Student: The target is a bacterial carrier domain-containing protein: MTPDDFTRVIGEALTAVAPEIDPKSIEPGVSFRDQFDLDSMDFLNFVIALHKKLGIDIPEADYPRLYTLDNAVAYLASKAGAPRTADT

The starting antibody Fv is: VH: EVQLVESGGGLVQPGGSLRLSCAASGFLVSFYDMNWVRQAPGKGLEWVGEIKSYMGGSTTHYAESVKGRFTISRDDSKNSLYLQMNSLKTEDTAVYYCARLLPGKSEGGNPEIRKSPWGQGTTVTVSS VL: DIVMTQTPLSLSVTPGQPASISCKSSQSLVDRRGKIRLNWVLQKPGQSPQRLIYEASNRASGVPDRFSGSGSGTDFTLKISRVEAEDVGVYYCMQDLSNTTFGQGTKLEIK

Predicted starting complex, target first:
Amino acid sequence: MTPDDFTRVIGEALTAVAPEIDPKSIEPGVSFRDQFDLDSMDFLNFVIALHKKLGIDIPEADYPRLYTLDNAVAYLASKAGAPRTADT
Amino acid sequence: EVQLVESGGGLVQPGGSLRLSCAASGFLVSFYDMNWVRQAPGKGLEWVGEIKSYMGGSTTHYAESVKGRFTISRDDSKNSLYLQMNSLKTEDTAVYYCARLLPGKSEGGNPEIRKSPWGQGTTVTVSS
Amino acid sequence: DIVMTQTPLSLSVTPGQPASISCKSSQSLVDRRGKIRLNWVLQKPGQSPQRLIYEASNRASGVPDRFSGSGSGTDFTLKISRVEAEDVGVYYCMQDLSNTTFGQGTKLEIK
Repeated sequence: MTPDDFTRVIGEALTAVAPEIDPKSIEPGVSFRDQFDLDSMDFLNFVIALHKKLGIDIPEADYPRLYTLDNAVAYLASKAGAPRTADT
Repeated sequence: EVQLVESGGGLVQPGGSLRLSCAASGFLVSFYDMNWVRQAPGKGLEWVGEIKSYMGGSTTHYAESVKGRFTISRDDSKNSLYLQMNSLKTEDTAVYYCARLLPGKSEGGNPEIRKSPWGQGTTVTVSS
Repeated sequence: DIVMTQTPLSLSVTPGQPASISCKSSQSLVDRRGKIRLNWVLQKPGQSPQRLIYEASNRASGVPDRFSGSGSGTDFTLKISRVEAEDVGVYYCMQDLSNTTFGQGTKLEIK
């Protein structure tokens, strides 16, 4: 998946939780709480939606890495990476 | 393992004060809405109040029966929740539970989201 | 405050038979995002309460599939398809739409 693919999935997860959000209006460096007034349940449902869409387990220690679009794209890309065969 | 342990209950006279503590393990309290619920002897469950998660702005809300007398706080460094009870009345006599009441289900997701733990409770008796 | 009314308040069931508990709220429990803010909680004798059902119909982790929740708006039902001895206790409906409130509780006993 490319960074654009992760951006699309994050936008889909946000709008599944808060249908009033326009994914094209997301400011990449601003926290989702600050720009969209998300509550506690919204954020937890957002994490659940990301897991369902991507199959990625997200530990609580990593929740702060999901607070902005930029950080979430980088985080999910790092978790979705697949190792391939070793040379030796 | 997800666990909540209340402490600080005891006998106090009307008009007195008491501070309850709730120590959490297996999850971070700052990421969930946390609640105090009480049960008077022989009665049903009564919600006392809440503190919202960090994403919910850490705001507090109270039942009308305790508003202005009880204060909920959270210490993230100790992963603990507190209930300060002032101006206690005999009607406040109960077992007090701390609880994470918000459920979540996710197949293969964070297991702490799927659980809704309650503590074992601590007894407060307000009597002359 | 949102008033939660449970019926019946007491239920005596032969093992293996179904049971049904009704809960009515004084107003709709659907939030601004379409989620149903209705939960079911069981307090077994001598134990702390435990959650059974969230969002009206979803089972909490570890809850047997003989428990099912249904309903919408203001009318909700908890069903146990086949009651077992371990199911005894007091069942509460609970809303978390606007501050939390509980129903009166329904005591389930085995006859």

Tutor: However plausible they seem, all structures and binding effects here are computed, not measured.

Student: Numbering sequentially along the heavy chain (HC) and light chain (LC), what does HC Met55Phe do?

Tutor: It ranks far better and becomes the baseline. In CDR-H2, methionine lies against target Arg33, Phe43 and Tyr67. Phenylalanine keeps these, reaches target Phe32, Leu38 and Asp39, and hydrogen-bonds to Arg33 through its backbone. The ring probably fills this partly aromatic patch more completely.

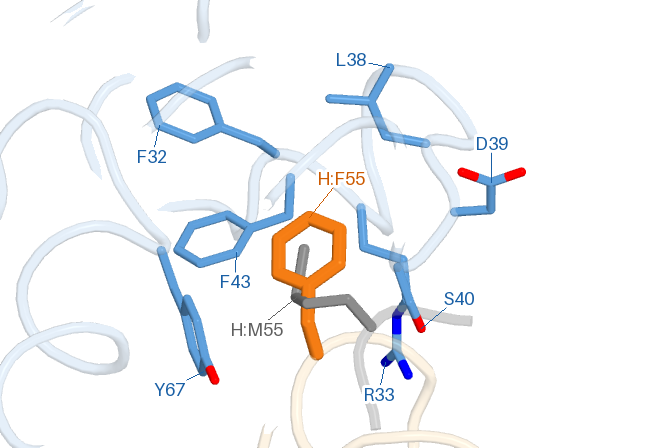
HC Met55Phe, old side chain gray and new orange, with target residues including Phe32, Phe43 and Tyr67 in blue. These views use one predicted model apiece and draw its polar contacts as dashes; the text follows the consensus of the predictions, so the two can differ.

Student: What about HC Tyr54Glu + HC Ser106Ile?

Tutor: The modelled interaction gets much stronger, and both changes carry forward. HC Tyr54 only grazes target Tyr67, whereas glutamate rests against it and forms a hydrogen bond. In CDR-H3, isoleucine replaces an unengaged serine and meets the hydrophobic target Met41. HC Pro103 also gains Met41, and the HC Glu107 backbone bonds to target Asn45, though HC Ile113 leaves target Ile48. Neither change can take sole credit.

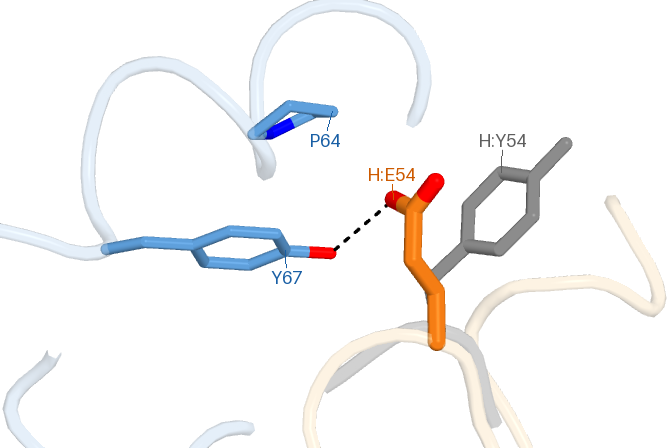
HC Tyr54Glu beside target Pro64 and Tyr67.

Student: And HC Leu28Pro + HC Gly57Thr?

Tutor: This mutant ranks far worse. Proline in CDR-H1 still touches target Glu60 but loses the backbone hydrogen bond, plausibly because it has no amide hydrogen. Threonine gains contact with target Arg33, while HC Glu54 stops leaning on target Tyr67 and LC Arg32 loses its salt bridge to target Glu20.

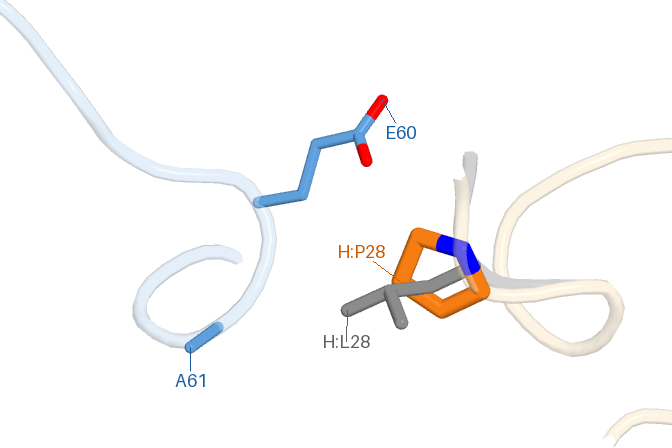
HC Leu28Pro near target Glu60 and Ala61.

Student: How does HC Asp33Gly + HC Gly108Val fare?

Tutor: It is predicted to bind much worse. Glycine removes the aspartate's hydrogen bond to target Ser40, and valine finds no lasting partner where HC Gly108 skims target Ile48 and Lys52. The HC Glu107 bond to target Asn45 also goes. Either change could be responsible.

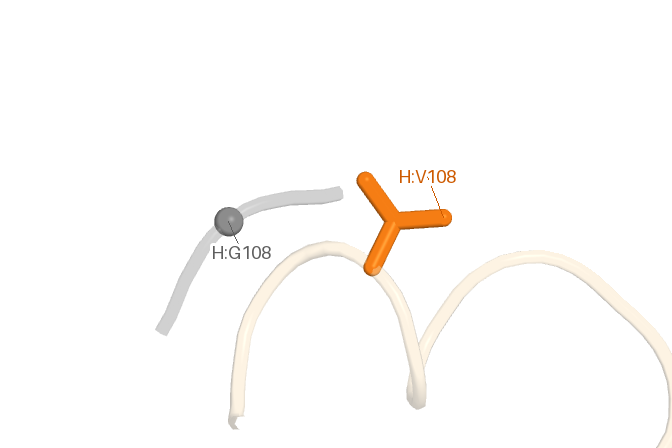
HC Gly108Val, with the old binder overlaid on the new pose and no target residue near enough to draw.

Student: What happens with HC Leu102Val?

Tutor: The ranking hardly moves, so the baseline stays. The shorter valine loses leucine's contact with target Met41, which suggests that this contact is dispensable.

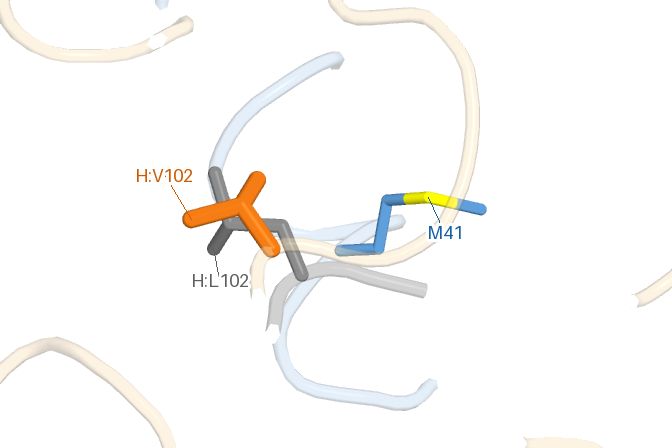
HC Leu102Val with target Met41.

Student: And HC Gly56Tyr + LC Arg32Asp?

Tutor: The modelled interaction gets weaker. Tyrosine keeps the backbone bond to target Arg33 and meets Leu38 and Asp39, while HC Phe55 loses Asp39. In CDR-L1, aspartate gives up arginine's salt bridge to target Glu20 and hydrogen bond to the Asp37 backbone. A negative charge probably suits this acidic patch poorly, although that change isn't isolated.

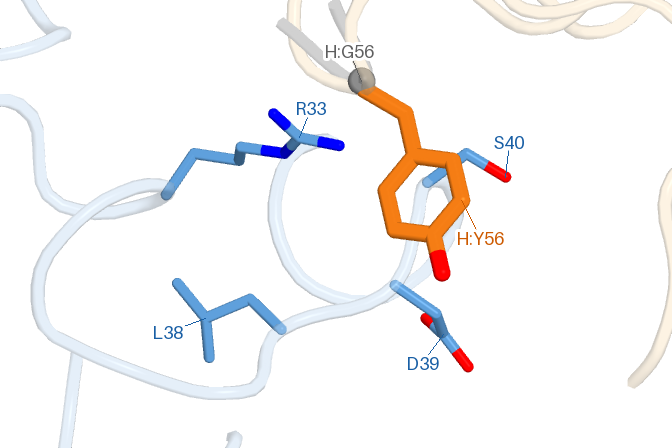
HC Gly56Tyr beside target Arg33, Leu38, Asp39 and Ser40.

Student: What about HC Phe31Ile + HC Phe55Pro?

Tutor: It ranks far below the baseline. Isoleucine retains target Glu60 and Tyr63 but misses Pro64. Proline holds only target Phe43 and Tyr67, losing Phe32, Arg33, Leu38 and Asp39. Removing both rings likely leaves gaps, and proline may also distort CDR-H2.

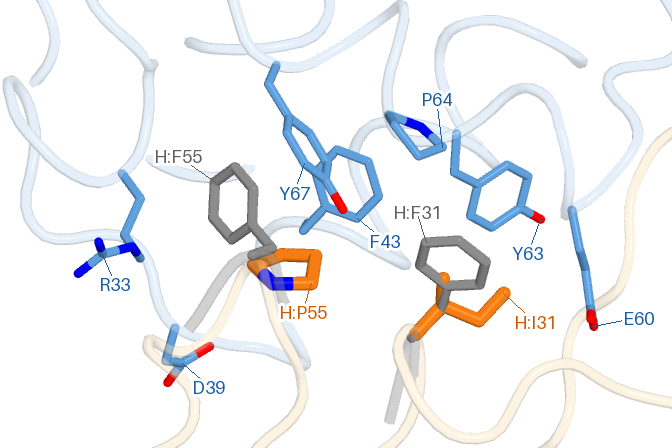
HC Phe31Ile + HC Phe55Pro among target residues including Phe43, Glu60, Tyr63 and Tyr67.

Student: What does HC Ile113Arg do?

Tutor: Predicted binding is about the same, and isoleucine stays. It only brushes target Leu44 and Tyr63, whereas arginine lies against Ile48 and hydrogen-bonds to Tyr63. The contacts don't explain why this brings no gain.

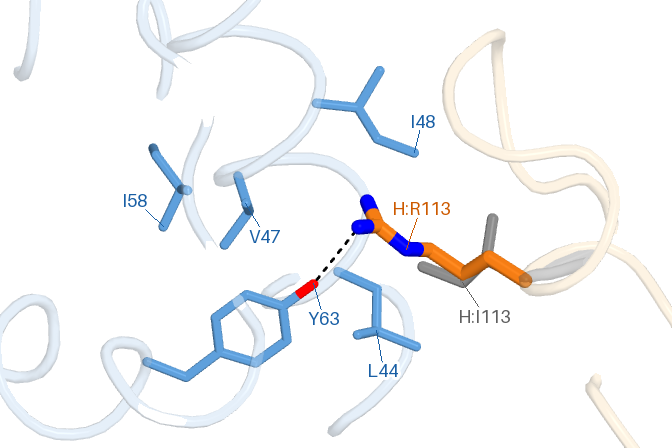
HC Ile113Arg near target Leu44, Ile48 and Tyr63.

Student: And HC Phe55Leu + HC Lys105Arg?

Tutor: This pair is predicted to bind far worse. Leucine keeps target Arg33, Phe43 and Tyr67 but not Phe32, Leu38 or Asp39. Arginine trades lysine's backbone bond to target Asn45 for contact with Met41. Hydrophobicity alone may be insufficient at HC 55, though arginine could share the blame.

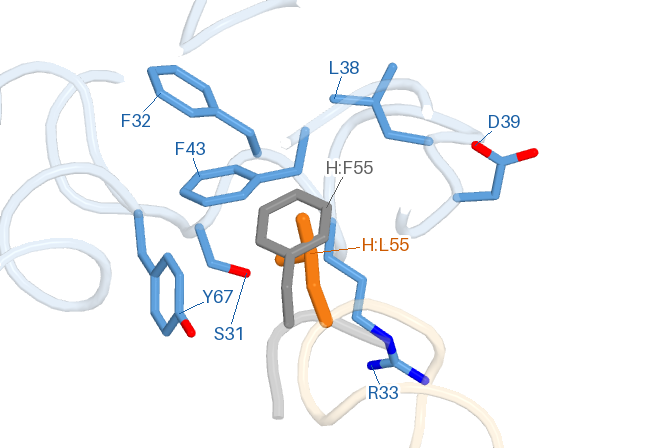
HC Phe55Leu with target residues including Phe32, Leu38 and Phe43.

Student: How about HC Pro103Gly + HC Gly108Ser?

Tutor: It ranks level with the baseline and isn't kept. Glycine nearly lets go of target Met41, serine settles against target Ile48, and LC Arg32 loses its bridge to target Glu20. These effects may be small, or may cancel.

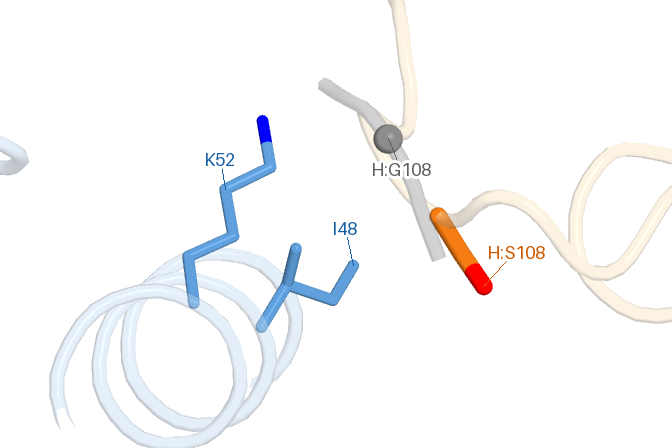
HC Gly108Ser beside target Ile48 and Lys52.

Student: What happens with HC Gly56Leu?

Tutor: It ranks better and becomes the baseline. The backbone bond to target Arg33 survives, and leucine adds contact with Asp39 and Ser40, probably covering surface that glycine cannot. HC Phe55 gives up Asp39, while the HC Glu107 backbone gains a bond to target Lys52.

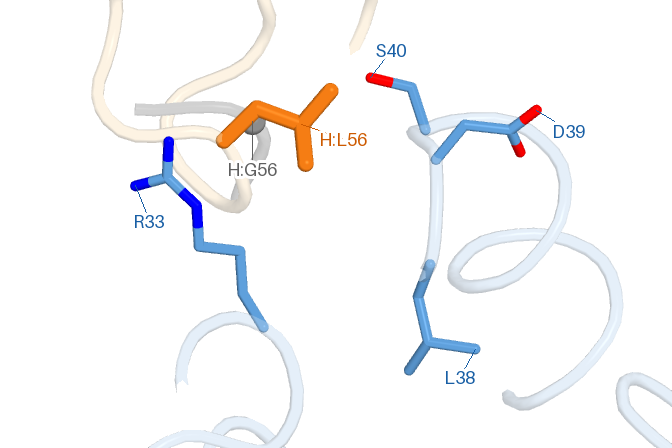
HC Gly56Leu near target Arg33, Leu38, Asp39 and Ser40.

Student: And HC Leu56Gly + HC Leu102Ser?

Tutor: The modelled interaction weakens. Glycine makes only glancing contact with target Arg33 and Ser40, as serine does with Met41. CDR-H3 also loses its backbone bonds to target Asn45 and the contact between HC Ile106 and target Met41. Undoing HC Leu56 plausibly costs something, and serine may add to that.

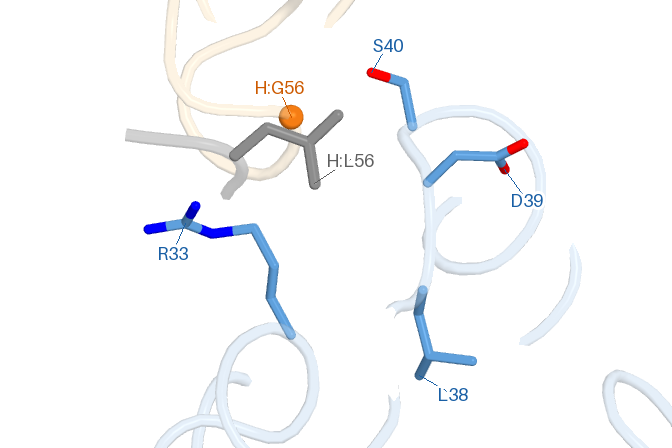
HC Leu56Gly with target Arg33, Leu38, Asp39 and Ser40.

Student: What about HC Gly109Val + LC Arg33Phe?

Tutor: That mutant ranks much worse. LC Arg33 forms salt bridges with target Glu20 and Asp42 and bonds to the Asp37 backbone; phenylalanine merely rests against Glu20 and Asp37. Valine reaches target His51 and LC Lys35 picks up Asp42, but LC Arg32 loses Glu20. Lost charge pairing is a likely cause, though valine may contribute.

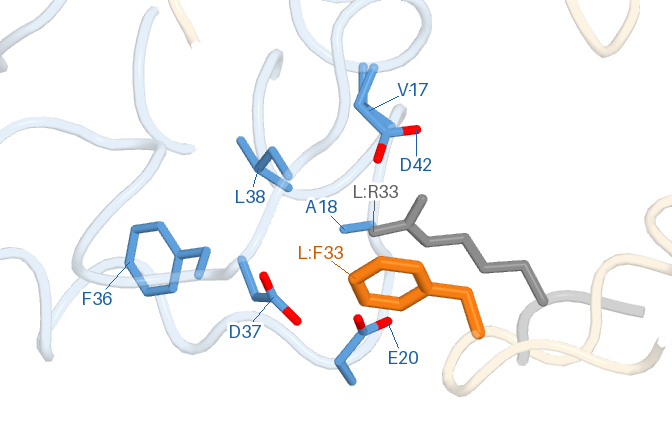
LC Arg33Phe among target residues including Glu20, Asp37 and Asp42.

Student: How does HC Phe55Met fare on this baseline?

Tutor: It is predicted to bind far worse. Methionine keeps target Arg33, Phe43 and Tyr67 but loses Phe32 and Leu38, and HC Ile106 slips off target Ile48. As a lone change, it supports the ring's importance even with HC Leu56 alongside.

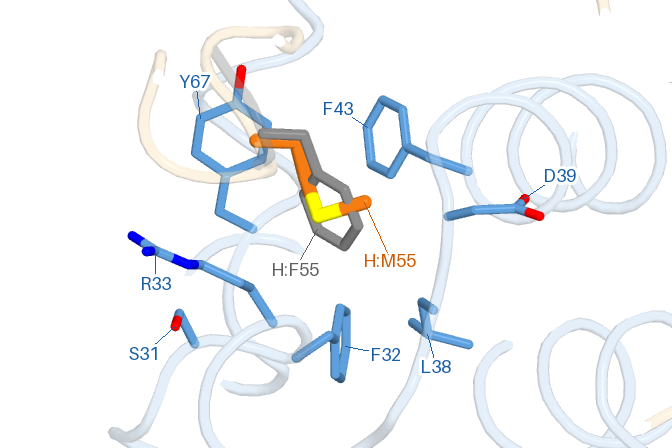
HC Phe55Met beside target Phe32, Leu38, Phe43 and Tyr67.

Student: And LC Lys35Arg?

Tutor: The modelled interaction is essentially unchanged, so lysine stays. Lysine has no stable partner, while arginine forms salt bridges with target Asp39 and Asp42 and touches Met41. However, LC Asp31 comes near the like-charged Asp39, HC Leu102 leaves Met41, and CDR-H3 loses its bonds to target Asn45. Gains and losses may balance.

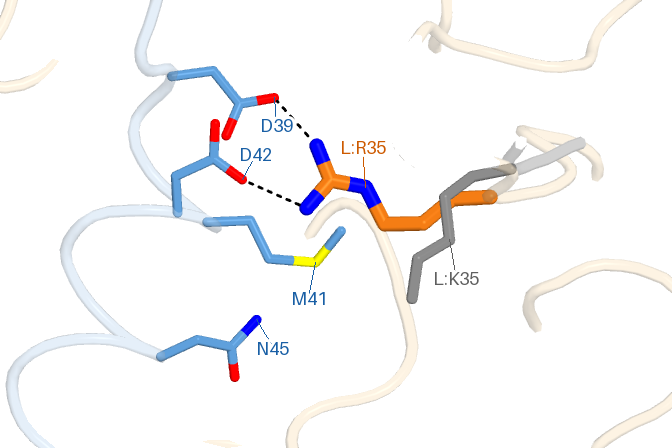
LC Lys35Arg near target Asp39, Met41, Asp42 and Asn45.

Student: What does LC Arg32Lys do?

Tutor: It ranks about the same, and the baseline keeps arginine. Lysine preserves the salt bridge and backbone hydrogen bond with target Asp37 but loses Glu20. Either positive side chain seems adequate here.

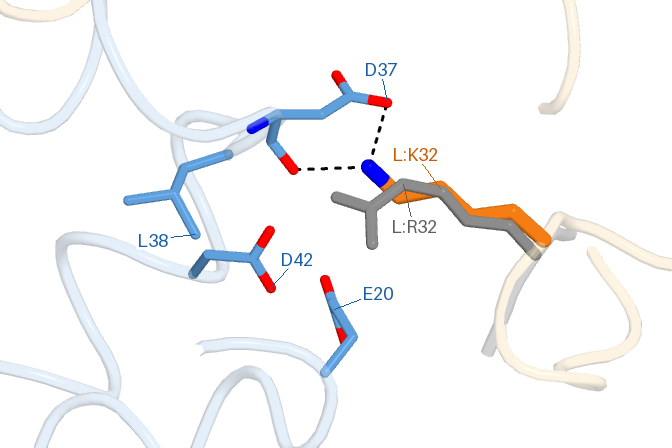
LC Arg32Lys with target Glu20, Asp37, Leu38 and Asp42.

Student: Which design is best overall?

Tutor: The one carrying HC Tyr54Glu + HC Met55Phe + HC Gly56Leu + HC Ser106Ile, which ranks far better than the start and has a confidently predicted interface: VH: EVQLVESGGGLVQPGGSLRLSCAASGFLVSFYDMNWVRQAPGKGLEWVGEIKSEFLGSTTHYAESVKGRFTISRDDSKNSLYLQMNSLKTEDTAVYYCARLLPGKIEGGNPEIRKSPWGQGTTVTVSS VL: DIVMTQTPLSLSVTPGQPASISCKSSQSLVDRRGKIRLNWVLQKPGQSPQRLIYEASNRASGVPDRFSGSGSGTDFTLKISRVEAEDVGVYYCMQDLSNTTFGQGTKLEIK

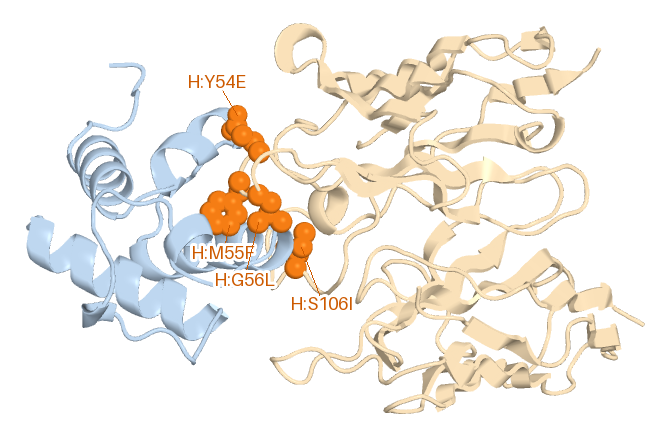
The whole final complex, target pale blue and binder pale orange, with side chains that differ from the start as orange spheres.

Student: So what does this target want from a binder?

Tutor: The predictions most clearly favor phenylalanine at HC 55, against target Phe32, Leu38, Phe43 and Tyr67, and leucine at HC 56, over target Asp39 and Ser40. They favor HC Glu54 and HC Ile106 as a pair, offering a hydrogen-bond partner for target Tyr67 and a hydrophobic one for Met41 and Ile48.

With less certainty, since the evidence comes from paired changes, they favor keeping positive side chains at LC 32 and 33 facing target Glu20, Asp37 and Asp42. The same goes for a ring at HC 31, the HC 28 backbone bond to target Glu60, and the HC Asp33 bond to target Ser40. They argue against methionine, leucine or proline at HC 55, proline at HC 28, and removing those LC charges. Extra contacts alone, as with arginine at HC 113 or LC 35, need not improve predicted binding.